Mutating a nanobody against a Fusobacterium DUF1877 domain-containing protein

The surface this nanobody covers on the Fusobacterium DUF1877 domain-containing protein is mostly loops, with short stretches of strand and helix. It mixes aromatic and small hydrophobic side chains with charged groups and exposed backbone.

Target sequence: MGMLAQYMAVDNKILNKMLEMDNEKIIDEIEELSEDEKCDICDIDKMWDGLHFLLTGKSAARVIKDSKLSEAVVGTAVFDTEDENEVFLAYIKADELPAIVNALENIEIKDMIKKYSMDDFKQSQIYPNIWKKEDEADIYDELTFCFEGMLDFYKKCCKKNMNIVISIY

Starting nanobody: QVQLVESGGGLVRPGGSLRLSCAASGSISSFFSLGWYRQAPGKQRELVARILIRNYPSYADSVKGRFTISRDNAKNAVYLQMNSLKPEDTAVYYCNANKGLSPGGEYWGQGTQVTVSS

This is the structural model for those sequences.
Amino acid sequence: MGMLAQYMAVDNKILNKMLEMDNEKIIDEIEELSEDEKCDICDIDKMWDGLHFLLTGKSAARVIKDSKLSEAVVGTAVFDTEDENEVFLAYIKADELPAIVNALENIEIKDMIKKYSMDDFKQSQIYPNIWKKEDEADIYDELTFCFEGMLDFYKKCCKKNMNIVISIY
Amino acid sequence: QVQLVESGGGLVRPGGSLRLSCAASGSISSFFSLGWYRQAPGKQRELVARILIRNYPSYADSVKGRFTISRDNAKNAVYLQMNSLKPEDTAVYYCNANKGLSPGGEYWGQGTQVTVSS
Repeated sequence: MGMLAQYMAVDNKILNKMLEMDNEKIIDEIEELSEDEKCDICDIDKMWDGLHFLLTGKSAARVIKDSKLSEAVVGTAVFDTEDENEVFLAYIKADELPAIVNALENIEIKDMIKKYSMDDFKQSQIYPNIWKKEDEADIYDELTFCFEGMLDFYKKCCKKNMNIVISIY
Repeated sequence: QVQLVESGGGLVRPGGSLRLSCAASGSISSFFSLGWYRQAPGKQRELVARILIRNYPSYADSVKGRFTISRDNAKNAVYLQMNSLKPEDTAVYYCNANKGLSPGGEYWGQGTQVTVSS
């Protein structure tokens, strides 16, 4: 029901094919590869903006230049700027992964969750509007789980020299 | 290159309404986020309202229920309907658009002045 973030490991052949497609065809390809279980996937559900905020102090909805932590969530390049569909499609090339993995490995997630309150998430208008104080512990558990899953996924992709395709829709 | 031009600002009495428009020189349908920021004299620029993809809106607590953000992809425009205006809404309002991390992916308008005064 909400905007969900998926990270898919793809080899150079698949990425190069997607680079020749418009966004509608890229979405079709992502969905086919996912259904066929041919590619490793990391799914962080609706938590992408919350994780981005936790890691960087800012919403993913606004460009942050030269941030490896932001790049881990929203990629280093986008596929298309002129397509009529309303999706976010981005990618990270395999040779960019070592720097991103290093940045993620230097995060102490327990320290990051101490820096922000649910009111800070609300004030920054972080997607989605679930940031209730009574749910704080559960929210931070989910964000920690998403972070750890993402780090493990990025390390695996780095070892396998895979590219990452990011979709939020 | 997309250029953003705001219009619709002006002087209005407390309780009044204004509709801000942001005209884009190109397509905005693929933008990840479109929004309105404001900056009062001596204060930092703050996020007022934002639309993400799929027309998901959000608002600062101070404007919820009074302001409505919308977009018209066919007209390449973003709007901010401002009702029940208060003196603390006085600021320069800026249109902002983001495509993503690509170089040149963030765009700002020049701003339009809104003054709410007796």

All structures and changes in binding here are computed predictions, not measurements. Numbering is sequential along each chain rather than by an antibody scheme. Mutations are always in the binder, and the partners they touch are in the target. Each mutant is built on the running best and ranked against it.

The first mutant is R54N/L101T. In CDR2, R54 hydrogen-bonds to the backbone of target G2, and in CDR3, L101 rests on V74 and G75. The mutant ranks better, and both mutations carry forward. N54 lies against target M3, while T101 keeps the leucine's partners and adds V78. Binder N55 gains a hydrogen bond to target E86, and binder Y56 trades its M3 contact for a bond to the P128 backbone. These polar contacts may explain the gain, though neither mutation is tested alone.

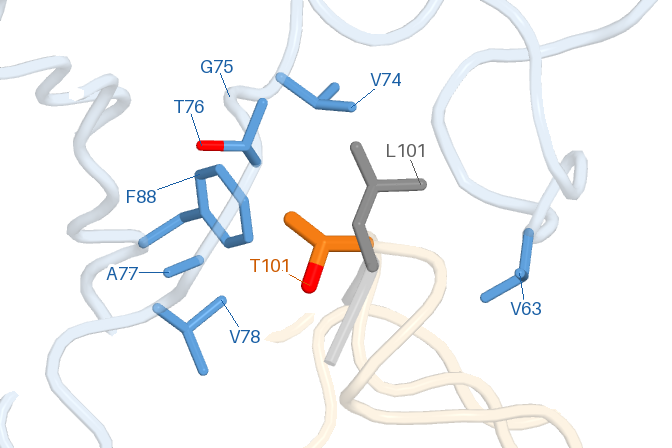
L101T, with the old side chain gray and the new one orange, beside target V74, G75 and V78 in blue. Throughout, dashed lines are the polar contacts of just the one model drawn; the text counts only contacts that most of the models share.

In Y56V/G105L, the tyrosine being replaced sits against target Y127 and P128 and bonds to the P128 backbone, while the glycine only grazes V63. This ranks worse and is dropped. V56 scarcely reaches Y127, L105 just brushes V78, and binder S33 loses its bond to target A61. A short, nonpolar valine probably cannot engage the Y127 loop, and the leucine offers little in return.

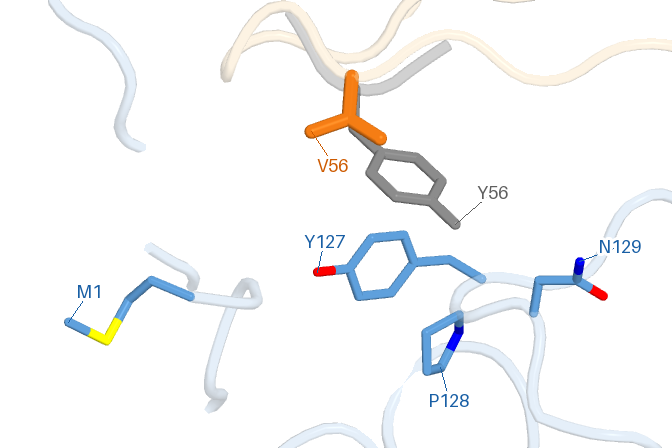
Y56V beside target Y127, P128 and N129.

F32L/L52W changes a CDR1 phenylalanine touching target W48, A60, A61 and F88, and a CDR2 leucine touching M3 and Y127. The pair ranks better and becomes the running best. L32 keeps only A60 and F88, but W52 spans M3, W48, D49, A61 and Y127. The broad indole appears to take over surface that the phenylalanine vacates, so the two mutations may work together.

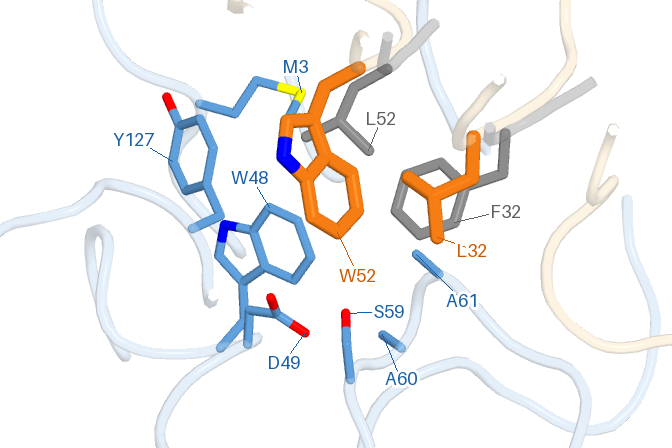
L52W and F32L with target M3, W48, D49, A61 and Y127.

Next comes S33A/P103A/G104D. S33 touches target A61 and hydrogen-bonds to its backbone, whereas P103 and G104 have no lasting partners. The result ranks better, so all three are kept. A33 stays against A61 without the bond, A103 skims T76, and D104 lies on V78 and bonds to its backbone. Binder T101 also gains target T76 and A77. A closer fit of CDR3 along this strand is a plausible cause, but the individual contributions are unresolved.

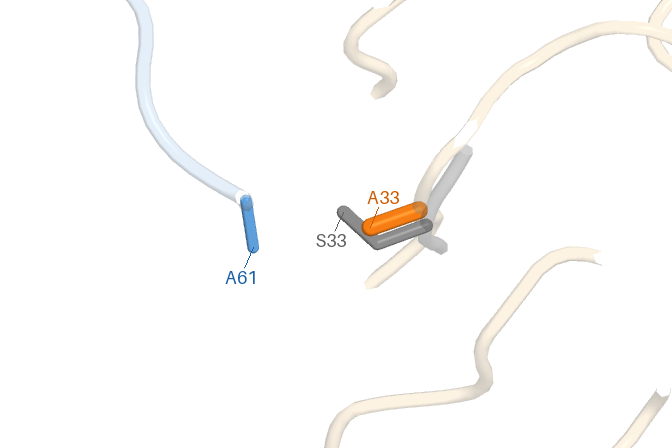
S33A beside target A61.

N54W/K99I replaces an asparagine resting on target M3 and a lysine at the fringe of V78 and F88. It ranks far worse, leaving the running best unchanged. W54 reaches M3, W48, I168 and the E86 backbone, and I99 meets V78. However, binder W52 and I53 both lose target M3, and binder Y56 loses P128. A second indole may crowd its CDR2 neighbours out of place.

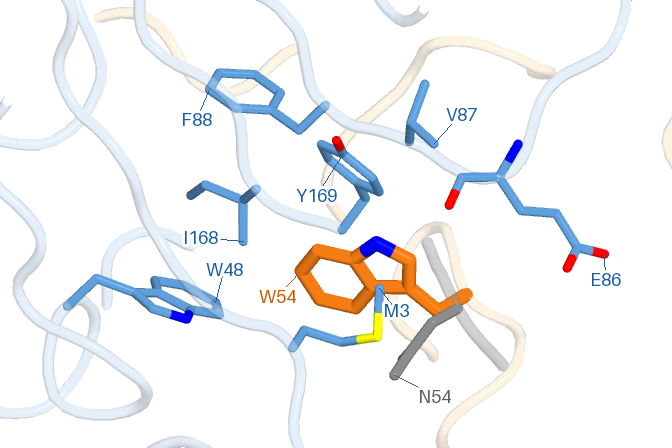
N54W among target M3, W48, E86 and I168.

S27R/W52Q alters a serine with no stable contact and the tryptophan spanning target M3, W48, D49, A61 and Y127. This mutant ranks far worse and is discarded. R27 finds E82 and its backbone, but Q52 retains only M3. Losing the wide aromatic face is the likeliest cost, and a new contact at the rim does not appear to repay it.

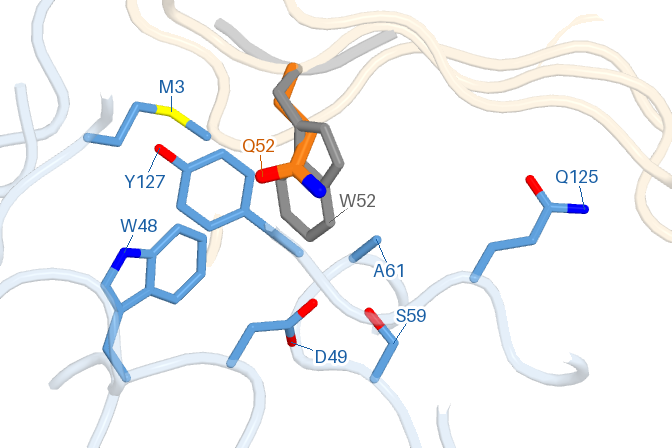
W52Q with target M3, W48, D49, A61 and Y127.

Before R50P/G100D, R50 leans on target A61 and bonds to the backbone of S124 and Q125, while G100 lightly touches V74 and F88. The mutant ranks worse and is not kept. P50 makes only glancing contact with A61 and Q125, as D100 does with V63, A77 and V78. Proline cannot donate the arginine's hydrogen bonds and may also strain the binder's backbone.

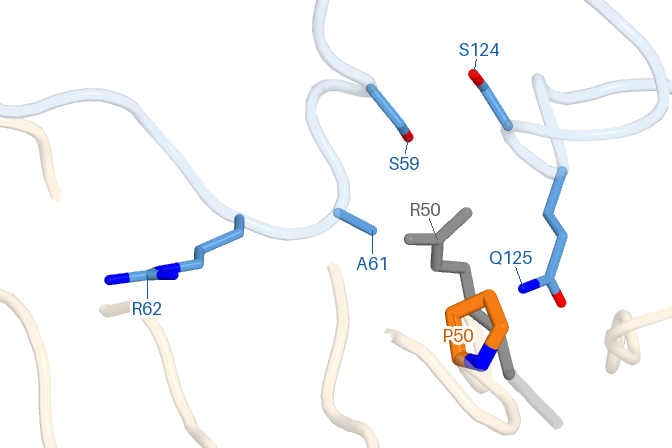
R50P near target A61, S124 and Q125.

A33R/D104Y changes the alanine against target A61 and the aspartate bonded to the V78 backbone. It ranks far worse and is set aside. Neither new side chain can be placed reliably, so contacts cannot explain the result. One guess is that arginine needs more room than position 33 offers.

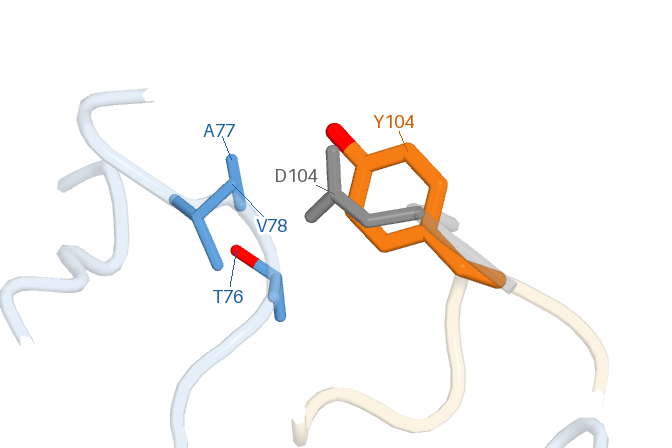
D104Y beside target T76, A77 and V78.

In S30L/A33F, the serine has no regular partner and the alanine touches target A61. The pair ranks far worse, and the running best stands. L30 meets T81 and F33 still touches A61, but binder N98 gains target V63 while losing A61 and its bond to the A60 backbone. Bulk at position 33 probably displaces this neighbour, which would also fit the arginine result.

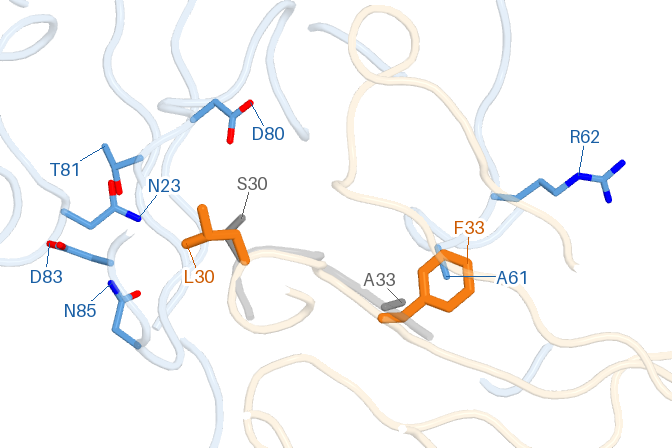
S30L and A33F with target A61, R62 and T81.

R50L/W52Y/Y59S changes the arginine bonded to the target S124 and Q125 backbone, the tryptophan on the patch around W48, and a tyrosine whose main chain bonds to Q125. It ranks worse and is dropped. S59 preserves that main-chain bond, but L50 keeps only A61, and Y52 gives up D49 and A61. The missing arginine bonds and the smaller ring may both contribute.

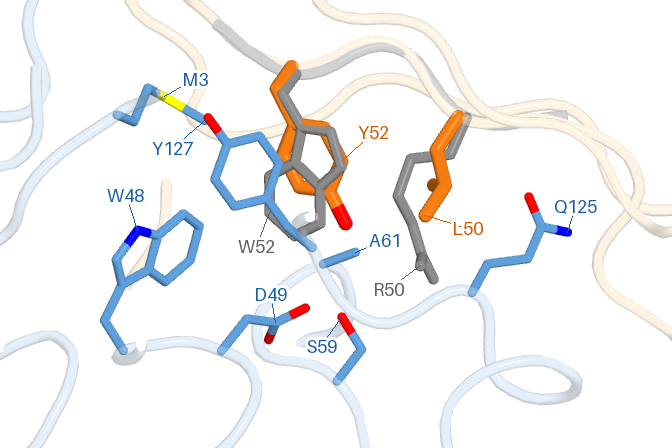
W52Y and R50L with target W48, D49, A61 and Q125.

S27K/D104F replaces a serine without a settled contact and the aspartate that bonds to the backbone of target V78. Ranking worse, it is not carried forward. K27 reaches E82 and its backbone, and F104 touches V78 without a hydrogen bond. Binder N98 also loses target R62. The exposed strand backbone seems to suit a polar acceptor more than a hydrophobic ring.

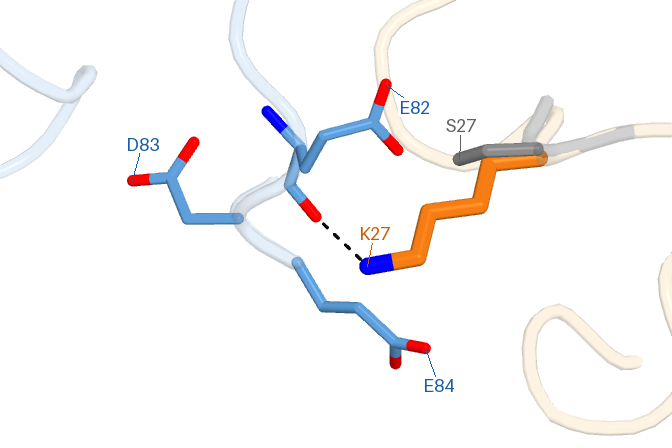
S27K beside target E82, D83 and E84.

For S58R/D104E/G105N, the starting contacts are S58 bonded to target Q125, D104 bonded to the V78 backbone, and G105 grazing V63. The mutant ranks far worse and is discarded. R58 holds Q125 and adds N129, but E104 has no lasting contact and N105 only skims V78. Binder Y56 and T101 lose target P128 and V74, respectively. Glutamate keeps the charge, so its extra length may be what misplaces the carboxylate.

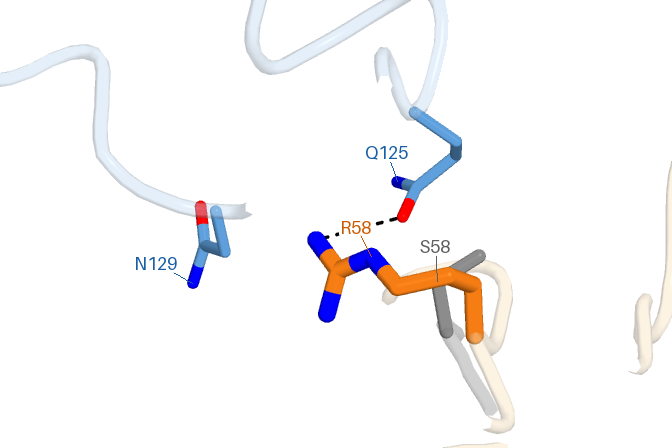
S58R with target Q125 and N129.

S29G/Y56D changes a serine bonded to the backbone of target D83, and the tyrosine that now touches Y127 and P128 and bonds to the N129 backbone. It ranks about the same, so the running best stays. G29 merely brushes D83 and E84, while D56 touches Y127 and hydrogen-bonds to it. Binder N54 also bonds to target Y127, and these new bonds may offset the losses.

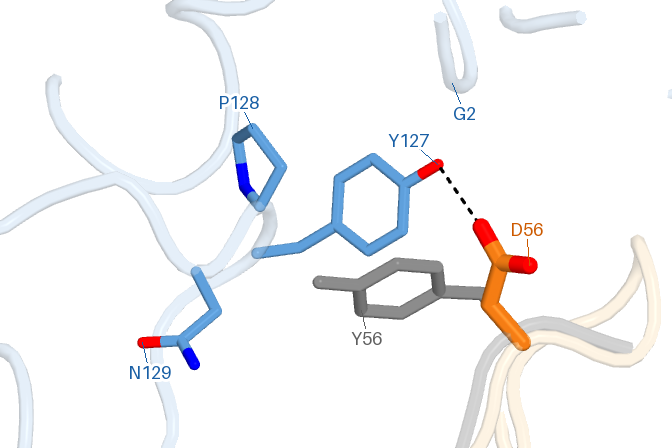
Y56D near target G2, Y127, P128 and N129.

S29Y/W52F/Y56V alters the serine bonded to target D83, the tryptophan over the W48 patch, and the tyrosine along the Y127 loop. Together they rank far worse, and none is kept. Y29 lies on E84 and E86 without the D83 bond, F52 loses D49, and V56 has no consistent partner. Valine again seems unable to hold the loop, perhaps compounding the effect of a smaller ring at 52.

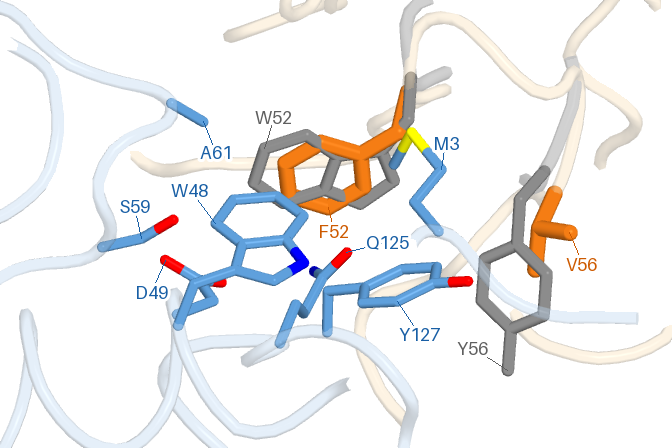
W52F and Y56V with target M3, W48, D49 and Y127.

In S58I/G105R/E106Q, the original serine bonds to target Q125, the glycine grazes V63, and the glutamate touches V63 and forms a salt bridge with R62. This ranks far worse and is set aside. R105 gains V78 and a salt bridge to D80, but I58 touches Q125 without bonding and Q106 keeps only V63. Binder R50 and Y56 also lose bonds to the target backbone. The new ion pair apparently cannot replace the polar contacts surrendered.

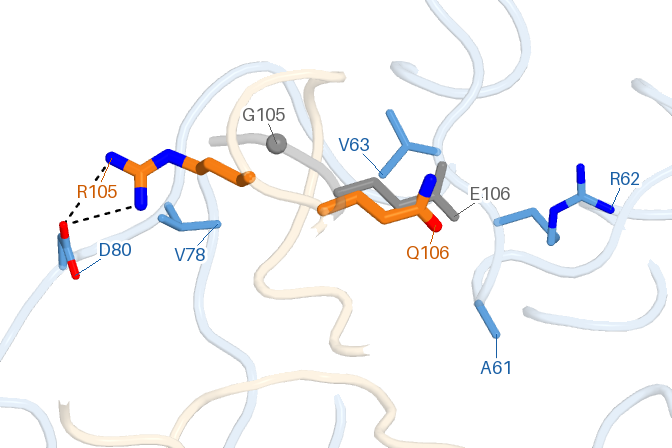
E106Q and G105R with target R62, V63, V78 and D80.

S30L/Y56D replaces a serine lacking a steady partner and the tyrosine against target Y127, P128 and N129. The mutant ranks roughly level with the running best and does not replace it. L30 makes only faint contacts around T81 and D83, while binder D56 and N54 again bond to target Y127. The repeat suggests that hydrogen bonding can stand in for the ring at 56.

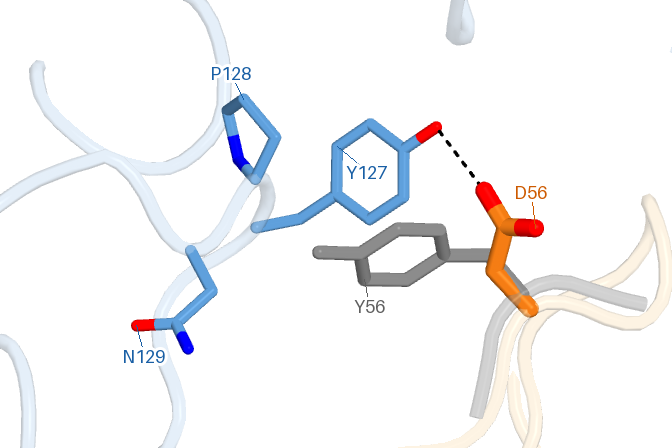
Y56D beside target Y127, P128 and N129.

L32K/R50K/I53V changes the leucine on target A60 and F88, the arginine bonded to S124 and Q125, and an isoleucine touching M3, E86, V87 and F88. It ranks far worse and is dropped. K32 adds A61 and a bond to the A60 backbone, K50 swaps the S124 bond for one to S59, and V53 loses F88. Binder N98 loses its bond to target A60, and binder W108 leaves target R62. Burying a charge beside F88 while thinning the hydrophobic contact there may be costly.

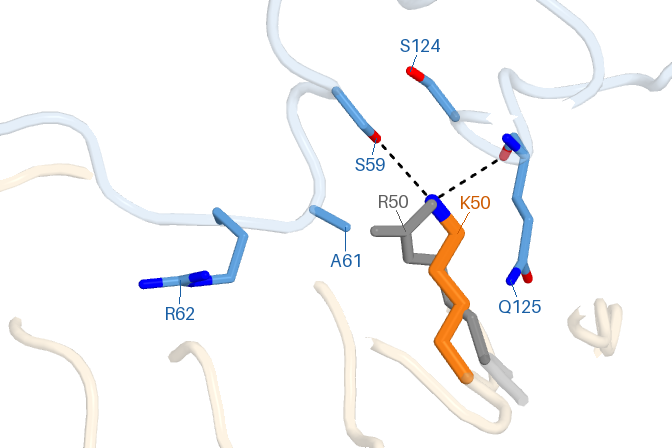
R50K with target S59, A61, S124 and Q125.

S29R/L32I/T101L alters the serine bonded to target D83, the leucine on A60 and F88, and the threonine lying along V74 to A77. The mutant ranks worse and is not kept. R29 forms a salt bridge with E84, I32 exchanges A60 for W48, and L101 shifts to T76, A77 and V78. Binder D104 loses its hold on target V78, suggesting that the leucine competes for the same spot.

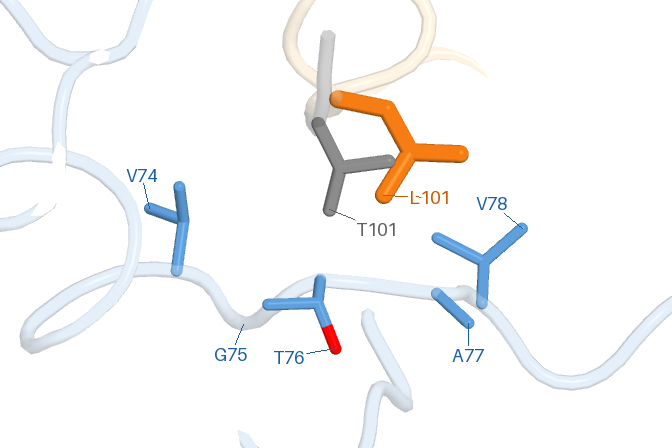
T101L along target V74, G75, T76, A77 and V78.

The best design overall carries F32L/S33A/L52W/R54N/L101T/P103A/G104D. It ranks far better than the start in predicted binding, and its interface is modelled with confidence.

Final nanobody: QVQLVESGGGLVRPGGSLRLSCAASGSISSFLALGWYRQAPGKQRELVARIWINNYPSYADSVKGRFTISRDNAKNAVYLQMNSLKPEDTAVYYCNANKGTSADGEYWGQGTQVTVSS

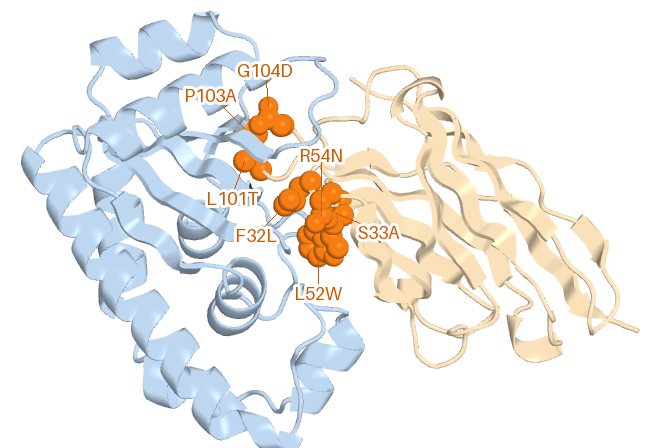
The whole final complex, with the target pale blue, the binder pale orange and side chains that differ from the start as orange spheres.

Because the mutations come in groups, preferences at single positions remain inferences. The predictions favor a hydrophobic centre, with a broad aromatic, binder W52, over target M3, W48, D49, A61 and Y127. Beside it they favor aliphatic binder L32 and I53 against target F88, and a small residue at 33 that leaves binder N98 room to bond to the target A60 and A61 backbone.

Around this centre, they favor polar side chains of matching reach: binder R50 to the backbone of target S124 and Q125, binder S58 to target Q125, and binder E106 to target R62. Along the target's V74 to V78 stretch, compact T101 and short, acidic D104 suit the binder's CDR3. Position 56 accepts tyrosine or aspartate, both able to hydrogen-bond to the target's Y127 loop.

The predictions disfavor designs with bulk at binder position 33, tryptophan at 54, smaller replacements for W52, valine at 56, lysine at 32, or larger replacements for D104. New contacts at the target's acidic rim, from D80 to E84, do not rescue mutants that give up established ones.